# Shaping an antibody Fv against a transposase

The target is the transposase for an insertion sequence element.

Target sequence: MEYKSTRHAKYLCNYHFVWIPKYRRKVLTGEIAEYTKEVLRTIAEELGCEVLALEVMPDHIHLFVNCPPRYAPSYLANYFKGKSARLILKKFPELKKATNGKLWTRSYFVSTSGNISSETIKKYIEEQWVKEGEED

Starting Fv, with VH and VL each numbered sequentially: VH: QVQLQESGPGLVKPSETLSLTCTVSGGSISSYHWSWIRQPPGKGLEWIGYINYKGSAEYNPSLKSRVTISVDTSKKQFSLKLSSVTAADTAVYYCARSGDGLKADAFEIWGQGTMVTVSS VL: QSALTQPASVSGSPGQSITISCTGTSSDVVGLAFLSWYQQHPGKAPKFMIYDVSKRPSGVSNRFSGSKSGNTASLTISGLQAEDEADYYCSSAVDDTTLAFGGGTKLTVL

Co-folded model of the target and the binder:
């Protein structure tokens, strides 16, 4: 069924998502990084999202996606993180020791802004580092 | 094309170790995830555990203390050992192959199953 | 451990559509991630029917479809036939490293 409302039916939502491996481990390198990119692009396709940019750094993910408006940001974040964690840990079980069985932290950063400063992203990542230390 | 066949003793005494082998024909044992699944008579399916193509295993928490899964790539076989068995371990035991990607938790190919009875 | 609940039985008449449910105990999306369905006839190994909630492997009839709403997945069988009489199991990841089967649903074709 197609949308009838011109405003509602024609909009797709853009999101910047940032999240990190548990304990901010620098594990997203080499074949793990390449597989992570493949997995996240596959998940985006499944959701009907378009990947506008994807950056997999050793200690964080930055995913910029255009998504159908029916998905809440929290749903999208949990879907990307949960499904990717299962796939990545099953393919690279050595990561379980480095992350104590959980690939990602519970948190994520999301913004609908067209621009996000690298300083804002860095602040988020640094704040998760302190929080993870206190929880352990 | 790819076929899985379970083999091993059909009768095991209580307190002993149940030992089964799954032989893979028509394909490679590397690159896939390999599972053991069991089904007590008249009951549902229970996942026992899997071993990945790199030799690392994960187990059902309820069985973890008694189970070992291993792989022998030269023989194209993977094995199940379940220690300290009781009558509750009587079941049909299946081996199965999982895919990669979106099929990672899907059991694509199943063996025919082998009945193991725990009885004195 | 099983975290997936299925009805013990369902029934339908030839030509009708029926739906089998599979409900997780967790409300998050991961609780039903990679959900698959299996058909098992008496005395036979399970047959791979649906993966990733709604995808059909090659060779599976399009009469079988999967869907999810909230924390409940559904297998729908349209145009019910006598050979569809079997047990049906769902399976899903329950955390990052483990999975479980539902308890199974006996489908009777009347």
């Amino acid at each position: 069924m197609e949308y009838k409302s011109t405003r509602h039916a024609k909009y797709l939502c853009n999101y910047h998502f940032v999240w990190i491996p548990k304990y901010r481990r620098k594990v997203l390198t080499g074949e793990i990084a390449e597989y992570t990119k493949e997995v996240l692009r596959t998940i985006a396709e499944e959701l009907g999202c378009e990947v506008l940019a994807l950056e997999v750094m050793p200690d964080h993910i930055h995913l910029f996606v255009n998504c159908p408006p029916r998905y809440a940001p929290s749903y999208l974040a949990n879907y990307f993180k949960g499904k990717s964690a299962r796939l990545i840990l099953k393919k690279f079980p050595e990561l379980k020791k480095a992350t104590n069985g959980k690939l990602w932290t519970r948190s994520y950063f999301v913004s609908t802004s067209g621009n996000i400063s690298s300083e804002t992203i860095k602040k988020y990542i640094e704040e998760q580092w302190v929080k993870e230390g206190e929880e352990d | 094309q790819v076929q899985l066949q379970e083999s091993g003793p059909g009768l095991v005494k209580p307190s002993e170790t149940l030992s089964l082998t799954c032989t893979v024909s028509g394909g490679s044992i590397s690159s896939y995830h390999w599972s053991w699944i069991r089904q007590p008579p008249g009951k549902g399916l229970e996942w026992i555990g899997y071993i990945n193509y790199k030799g690392s295993a994960e187990y059902n928490p309820s069985l973890k203390s008694r189970v070992t899964i291993s792989v022998d790539t030269s023989k194209k076989q993977f094995s199940l050992k379940l220690s300290s068995v009781t009558a509750a371990d009587t079941a049909v035991y299946y081996c199965a192959r999982s895919g990669d990607g979106l099929k990672a938790d899907a059991f694509e190919i199943w063996g025919q199953g082998t009945m193991v009875t725990v009885s004195s | 451990q099983s975290a997936l609940t299925q009805p013990a039985s369902v029934s339908g008449s030839p030509g009708q559509s029926i739906t089998i449910s599979c409900t997780g105990t967790s409300s998050d999306v991961v609780g039903l991630a990679f959900l698959s369905w299996y058909q098992q006839h008496p005395g036979k190994a399970p047959k791979f029917m649906i993966y990733d909630v709604s995808k059909r492997p090659s060779g599976v009839s399009n009469r079988f479809s999967g869907s999810k709403s909230g924390n409940t997945a559904s297998l729908t069988i349209s145009g019910l036939q006598a050979e569809d009489e079997a047990d049906y199991y769902c399976s899903s990841a329950v955390d990052d490293t483990t999975l479980a089967f539902g308890g199974g649903t006996k489908l009777t074709v009347l």

All structures and outcomes here are computed predictions of the interface, not measurements.

## VH loops near target Lys90 and Lys96

Step 1 changes VH His33 to Trp and VH Asn52 to Trp, and the binder is expected to bind less tightly. His33, in CDR-H1, rests against target Lys90 and hydrogen-bonds to its backbone, while Asn52, in CDR-H2, only grazes target Lys90, Lys91 and Pro93. The variant cannot be placed reliably. Two indole rings may crowd this patch, but their effects cannot be separated.

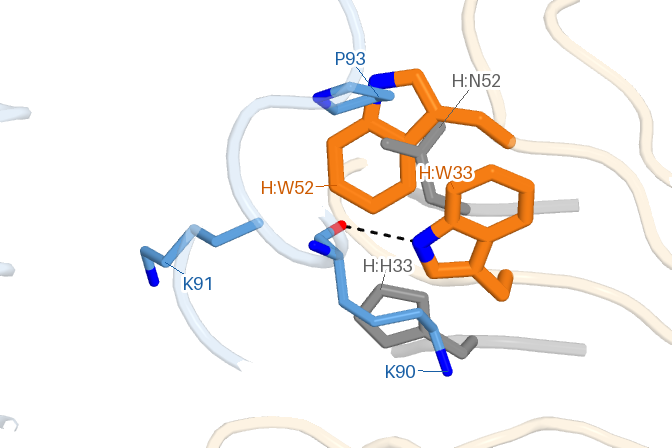
VH His33 to Trp and Asn52 to Trp near target Lys90, Lys91 and Pro93, with old side chains gray, new ones orange and target residues blue. The close-ups each come from a single predicted structure, whose polar contacts are dashed; the text goes by what most predictions agree on, which may be fewer bonds.

Step 2, VH Glu58 to Tyr with VH Ala104 to Glu, has lower predicted affinity than the best design so far. Glu58, in CDR-H2, forms a salt bridge with target Lys96, and the backbone of Ala104, in CDR-H3, hydrogen-bonds to target Lys90. The new contacts are uncertain, though neutral tyrosine cannot keep a salt bridge. The starting design stays.

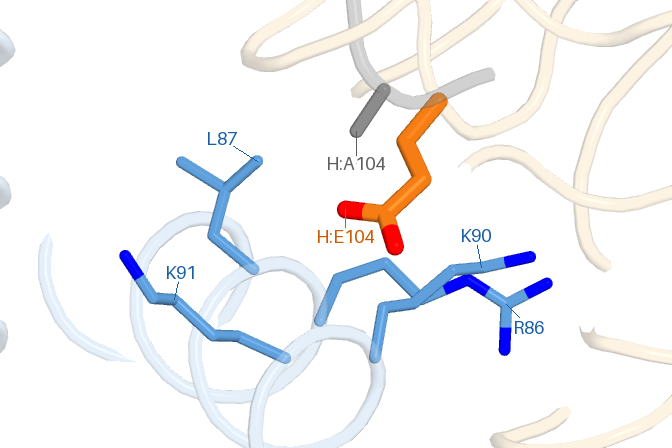
VH Ala104 to Glu, with target Arg86, Leu87, Lys90 and Lys91.

## CDR-L3 and target Arg86

For step 3, VL Leu99 to Ser, the prediction is improved binding. Leucine hardly reaches target Arg86, whereas serine hydrogen-bonds to it. A hydroxyl probably suits the charged guanidinium group better than a hydrocarbon does. Elsewhere, VH Asp105 settles against target Arg86, VL Ala33 meets target Tyr79, and VL Asp52 no longer sits close to the like charge of target Glu46. Ser99 is carried forward.

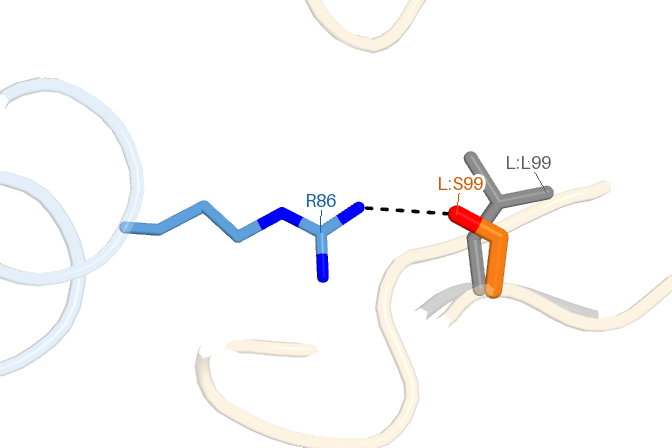
VL Leu99 to Ser beside target Arg86.

Step 4 takes VL Ser99 to Ala, and computed affinity falls. The hydrogen bond to target Arg86 disappears, and VL Asp52 again lies near target Glu46. Since both leucine and alanine trail serine, the benefit seems to come from the hydroxyl rather than from smallness alone.

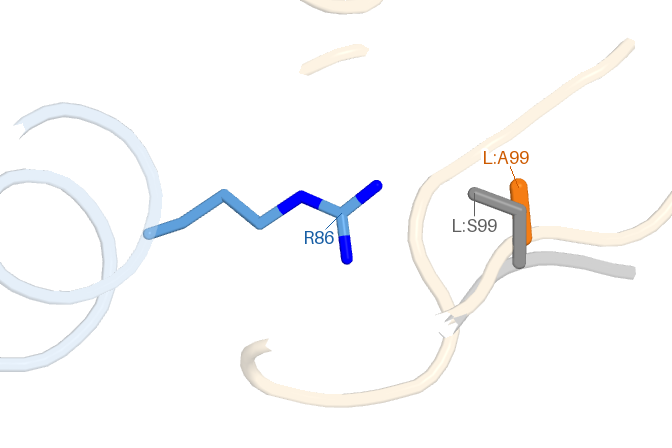
VL Ser99 to Ala beside target Arg86.

With VH Asn52 to Phe and VL Ala93 to Asp in step 5, the binder is expected to bind far less tightly. Beforehand, Asn52 just brushes target Pro93, and Ala93 lies against target Arg86. No dependable arrangement emerges afterward, and this step alone cannot assign the loss to either substitution.

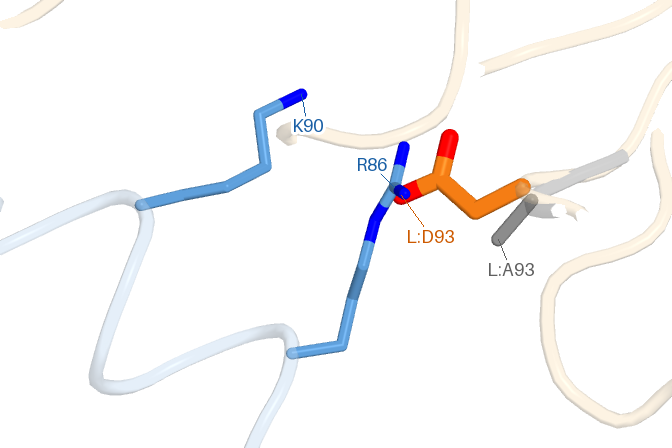
VL Ala93 to Asp, overlaid on the earlier design's pose, with target Arg86 and Lys90.

## CDR-H3 along the target helices

Step 6, VH Leu102 to Arg with VH Asp105 to Glu, has lower modelled affinity than the best design so far. Position 102 trades packing against target Thr42 for a salt bridge with target Glu38. Glu105 keeps aspartate's salt bridges to target Arg86 and Lys90, but leans on the lysine instead of the arginine.

Hydrogen bonds appear from VH Tyr50 to target Lys96 and from VL Asp96 to the backbone of target Leu103. However, VH His33 loses its hydrogen bond to target Lys90, VH Tyr50 its packing there, and VH Ser56 its contact with target Pro93. The longer side chains may unsettle their neighbors, so an extra salt bridge need not be a net gain.

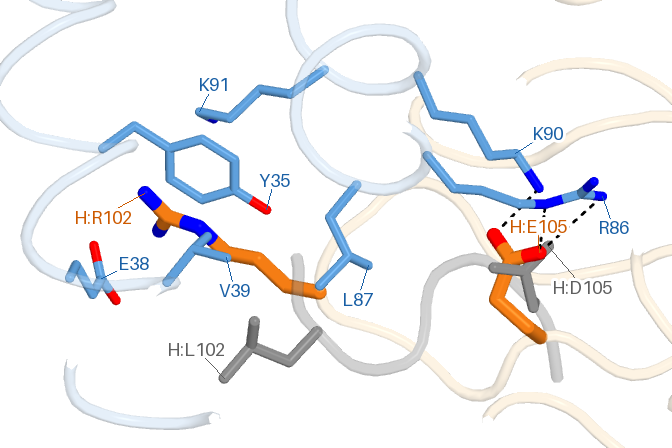
VH Leu102 to Arg and Asp105 to Glu, with target residues including Glu38, Arg86 and Lys90.

For step 7, VH Asp105 to Gly, the prediction is severely impaired binding. Glycine has no carboxylate to pair with target Arg86 and Lys90, and it may also loosen the loop. Either could explain the loss, although the variant's structure is too uncertain to tell.

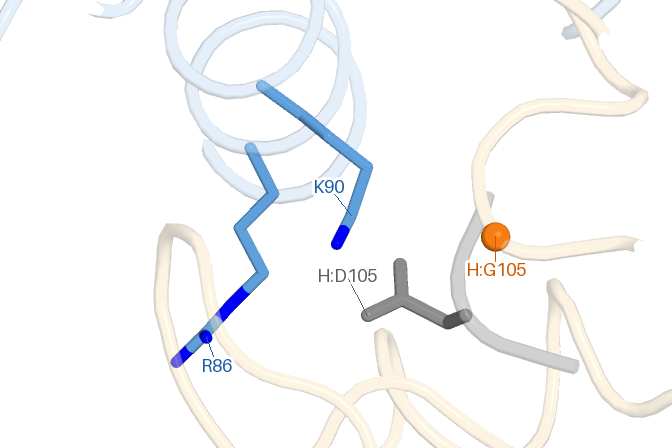
VH Asp105 to Gly, with target Arg86 and Lys90.

## CDR-L3 and the second loop of each chain

Step 8 changes VL Ala93 to Asp alone, and predicted affinity falls steeply. This substitution is therefore enough for a loss like that in step 5. An acid beside target Arg86 looks attractive, but a carboxylate may be hard to bury where a methyl group packed. There is no trustworthy pose to confirm this.

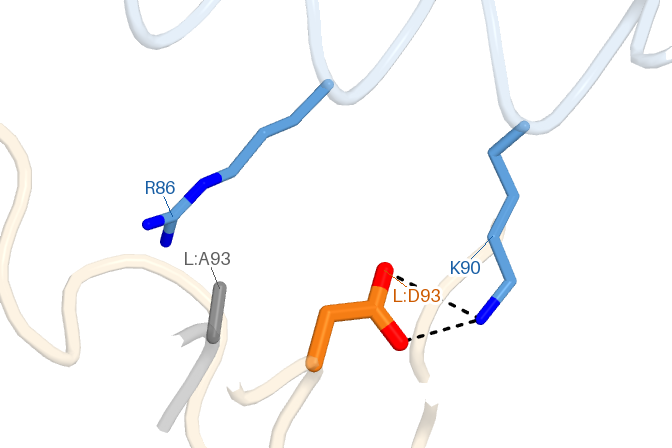
VL Ala93 to Asp, with target Arg86 and Lys90.

With VH Glu58 to Trp and VL Asp52 to Trp in step 9, binding is expected to be much weaker. The acids form salt bridges with target Lys96 and Lys83, respectively. Where the tryptophans sit is unresolved, and lost charge or added bulk at either site could be responsible.

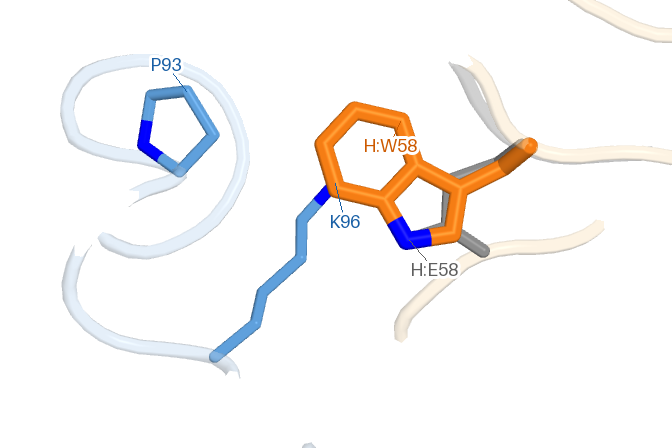
VH Glu58 to Trp, overlaid on the earlier design's pose, with target Pro93 and Lys96.

Step 10, VL Ala93 to Trp, has far lower computed affinity than the best design so far, still that of step 3. Alanine's contact with target Arg86 again gives way to an uncertain complex. Aspartate and tryptophan differ chemically but are both larger than alanine, which suggests that space here is tight.

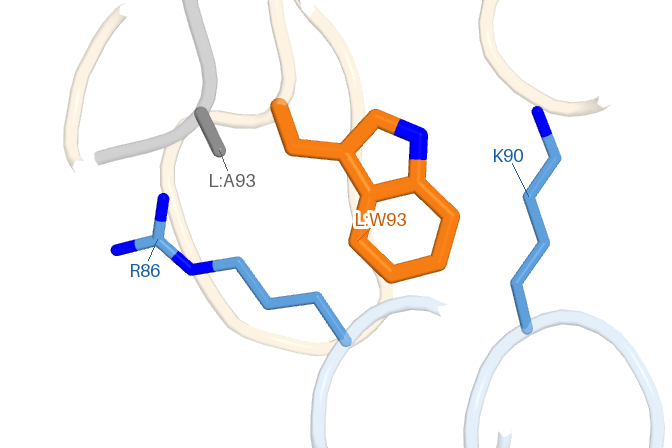
VL Ala93 to Trp, with target Arg86 and Lys90.

## CDR-H3 together with the VL loops

For step 11, VH Gly101 to Leu with VL Asp96 to Ser, the prediction is improved binding. Gly101, in CDR-H3, only skims target Tyr35 and Leu87, whereas leucine nestles against target Tyr35, Glu38 and Val39. In CDR-L3, Asp96 touches target Leu89, while Ser96 instead hydrogen-bonds through its backbone to target Arg86.

The binder also shifts. VH His33 meets target Lys91, and VH Tyr50 and Asn52 hydrogen-bond to the backbones of target Lys90 and Lys91, respectively, while the packing gained in step 3 is lost. Covering a partly hydrophobic helix face plausibly helps, but neither substitution is tested alone. Both are kept.

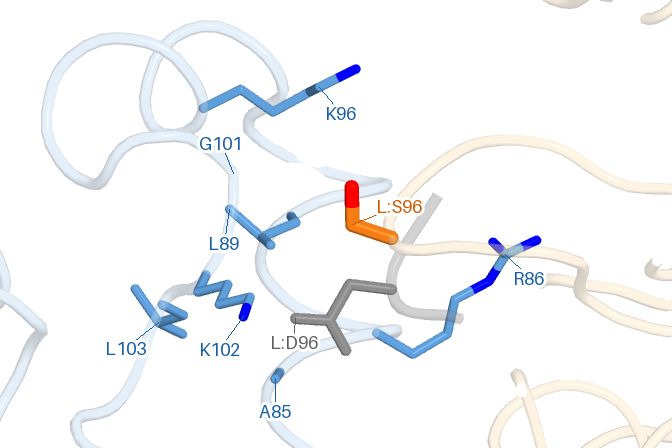
VL Asp96 to Ser, with target residues including Ala85, Arg86 and Leu89.

Step 12 changes VH Ser98 to Glu and VL Asp52 to Phe, and modelled affinity rises. Ser98, in CDR-H3, scarcely contacts target Lys90, but the longer glutamate forms a salt bridge with it. In CDR-L2, Asp52 pairs with target Lys83 while once more lying near target Glu46. Phenylalanine packs against both, giving up an attraction along with a likely repulsion.

The backbone of VH Ser31 now hydrogen-bonds to target Lys91, and VH Asp100 rests on target Tyr35, while the contacts that VH His33, Tyr50 and Asn52 gained in step 11 disappear. Both substitutions are carried forward, their separate contributions unknown.

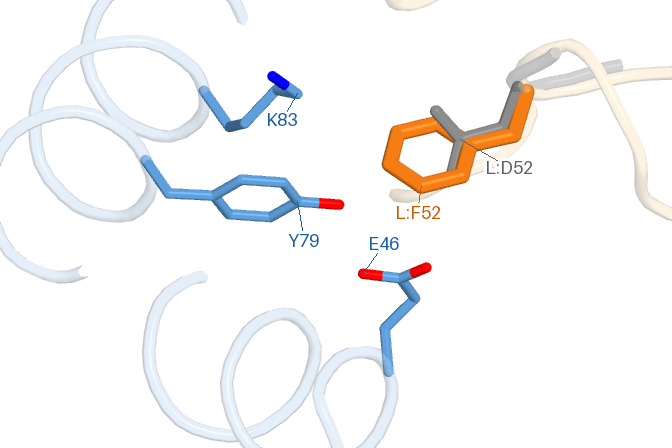
VL Asp52 to Phe, with target Glu46, Tyr79 and Lys83.

With VH Asp105 to Thr in step 13, the binder is expected to bind far less tightly. Threonine is close to aspartate in size but cannot form its salt bridges with target Arg86 and Lys90, and the variant has no reliable placement. Taken with step 7, this points to a need for negative charge.

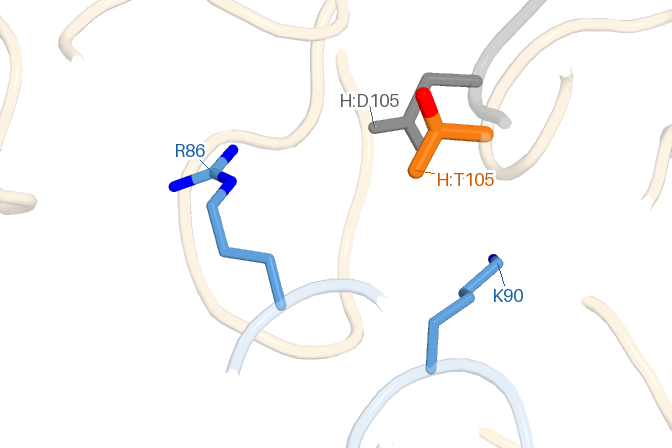
VH Asp105 to Thr, with target Arg86 and Lys90.

Step 14, VH Glu108 to Asp, has a predicted affinity similar to that of the best design so far. Neither acid makes a lasting contact with the target, which probably explains why shortening this CDR-H3 side chain matters little. Glu108 stays.

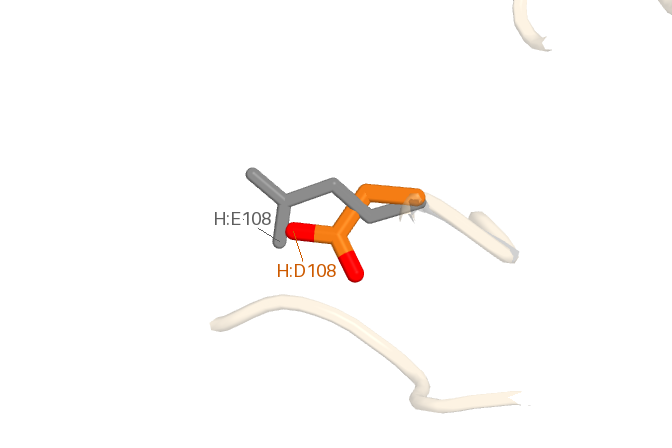
VH Glu108 to Asp, with no target residue close enough to draw.

## The whole interface

The best design overall comes from step 12. It carries VH Ser98 to Glu and Gly101 to Leu, plus VL Asp52 to Phe, Asp96 to Ser and Leu99 to Ser. Its interface is modelled with confidence, and it is predicted to bind far better than the starting design.

Final Fv: VH: QVQLQESGPGLVKPSETLSLTCTVSGGSISSYHWSWIRQPPGKGLEWIGYINYKGSAEYNPSLKSRVTISVDTSKKQFSLKLSSVTAADTAVYYCAREGDLLKADAFEIWGQGTMVTVSS VL: QSALTQPASVSGSPGQSITISCTGTSSDVVGLAFLSWYQQHPGKAPKFMIYFVSKRPSGVSNRFSGSKSGNTASLTISGLQAEDEADYYCSSAVDSTTSAFGGGTKLTVL

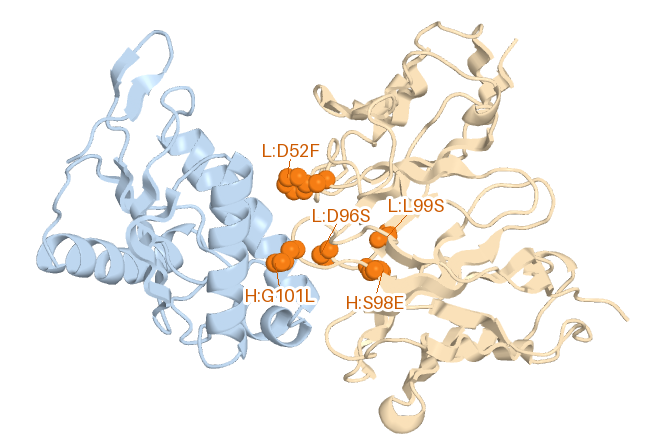
The final complex, with the target pale blue, the binder pale orange and side chains that differ from the start as orange spheres.

The predictions favor acids facing target Arg86 and Lys90: aspartate at VH 105 bridges both, and glutamate at VH 98 joins it at Lys90. Around them, VH His33 and Tyr50 lie against target Lys90, and VL Phe34 covers target Lys83, Arg86 and Leu87. CDR-L3 does best with a small alanine at VL 93 and a serine hydroxyl at VL 99, although neither is a steady contact in the final model.

On the evidence of paired substitutions, the predictions also favor leucine at VH 101 against target Tyr35 and Val39, serine at VL 96, and phenylalanine at VL 52 against target Glu46 and Lys83. They argue against removing the charge at VH 105, enlarging VL 93, lengthening VH 102 and 105 together, or introducing the tryptophan pairs tried at VH 33 and 52 and at VH 58 and VL 52.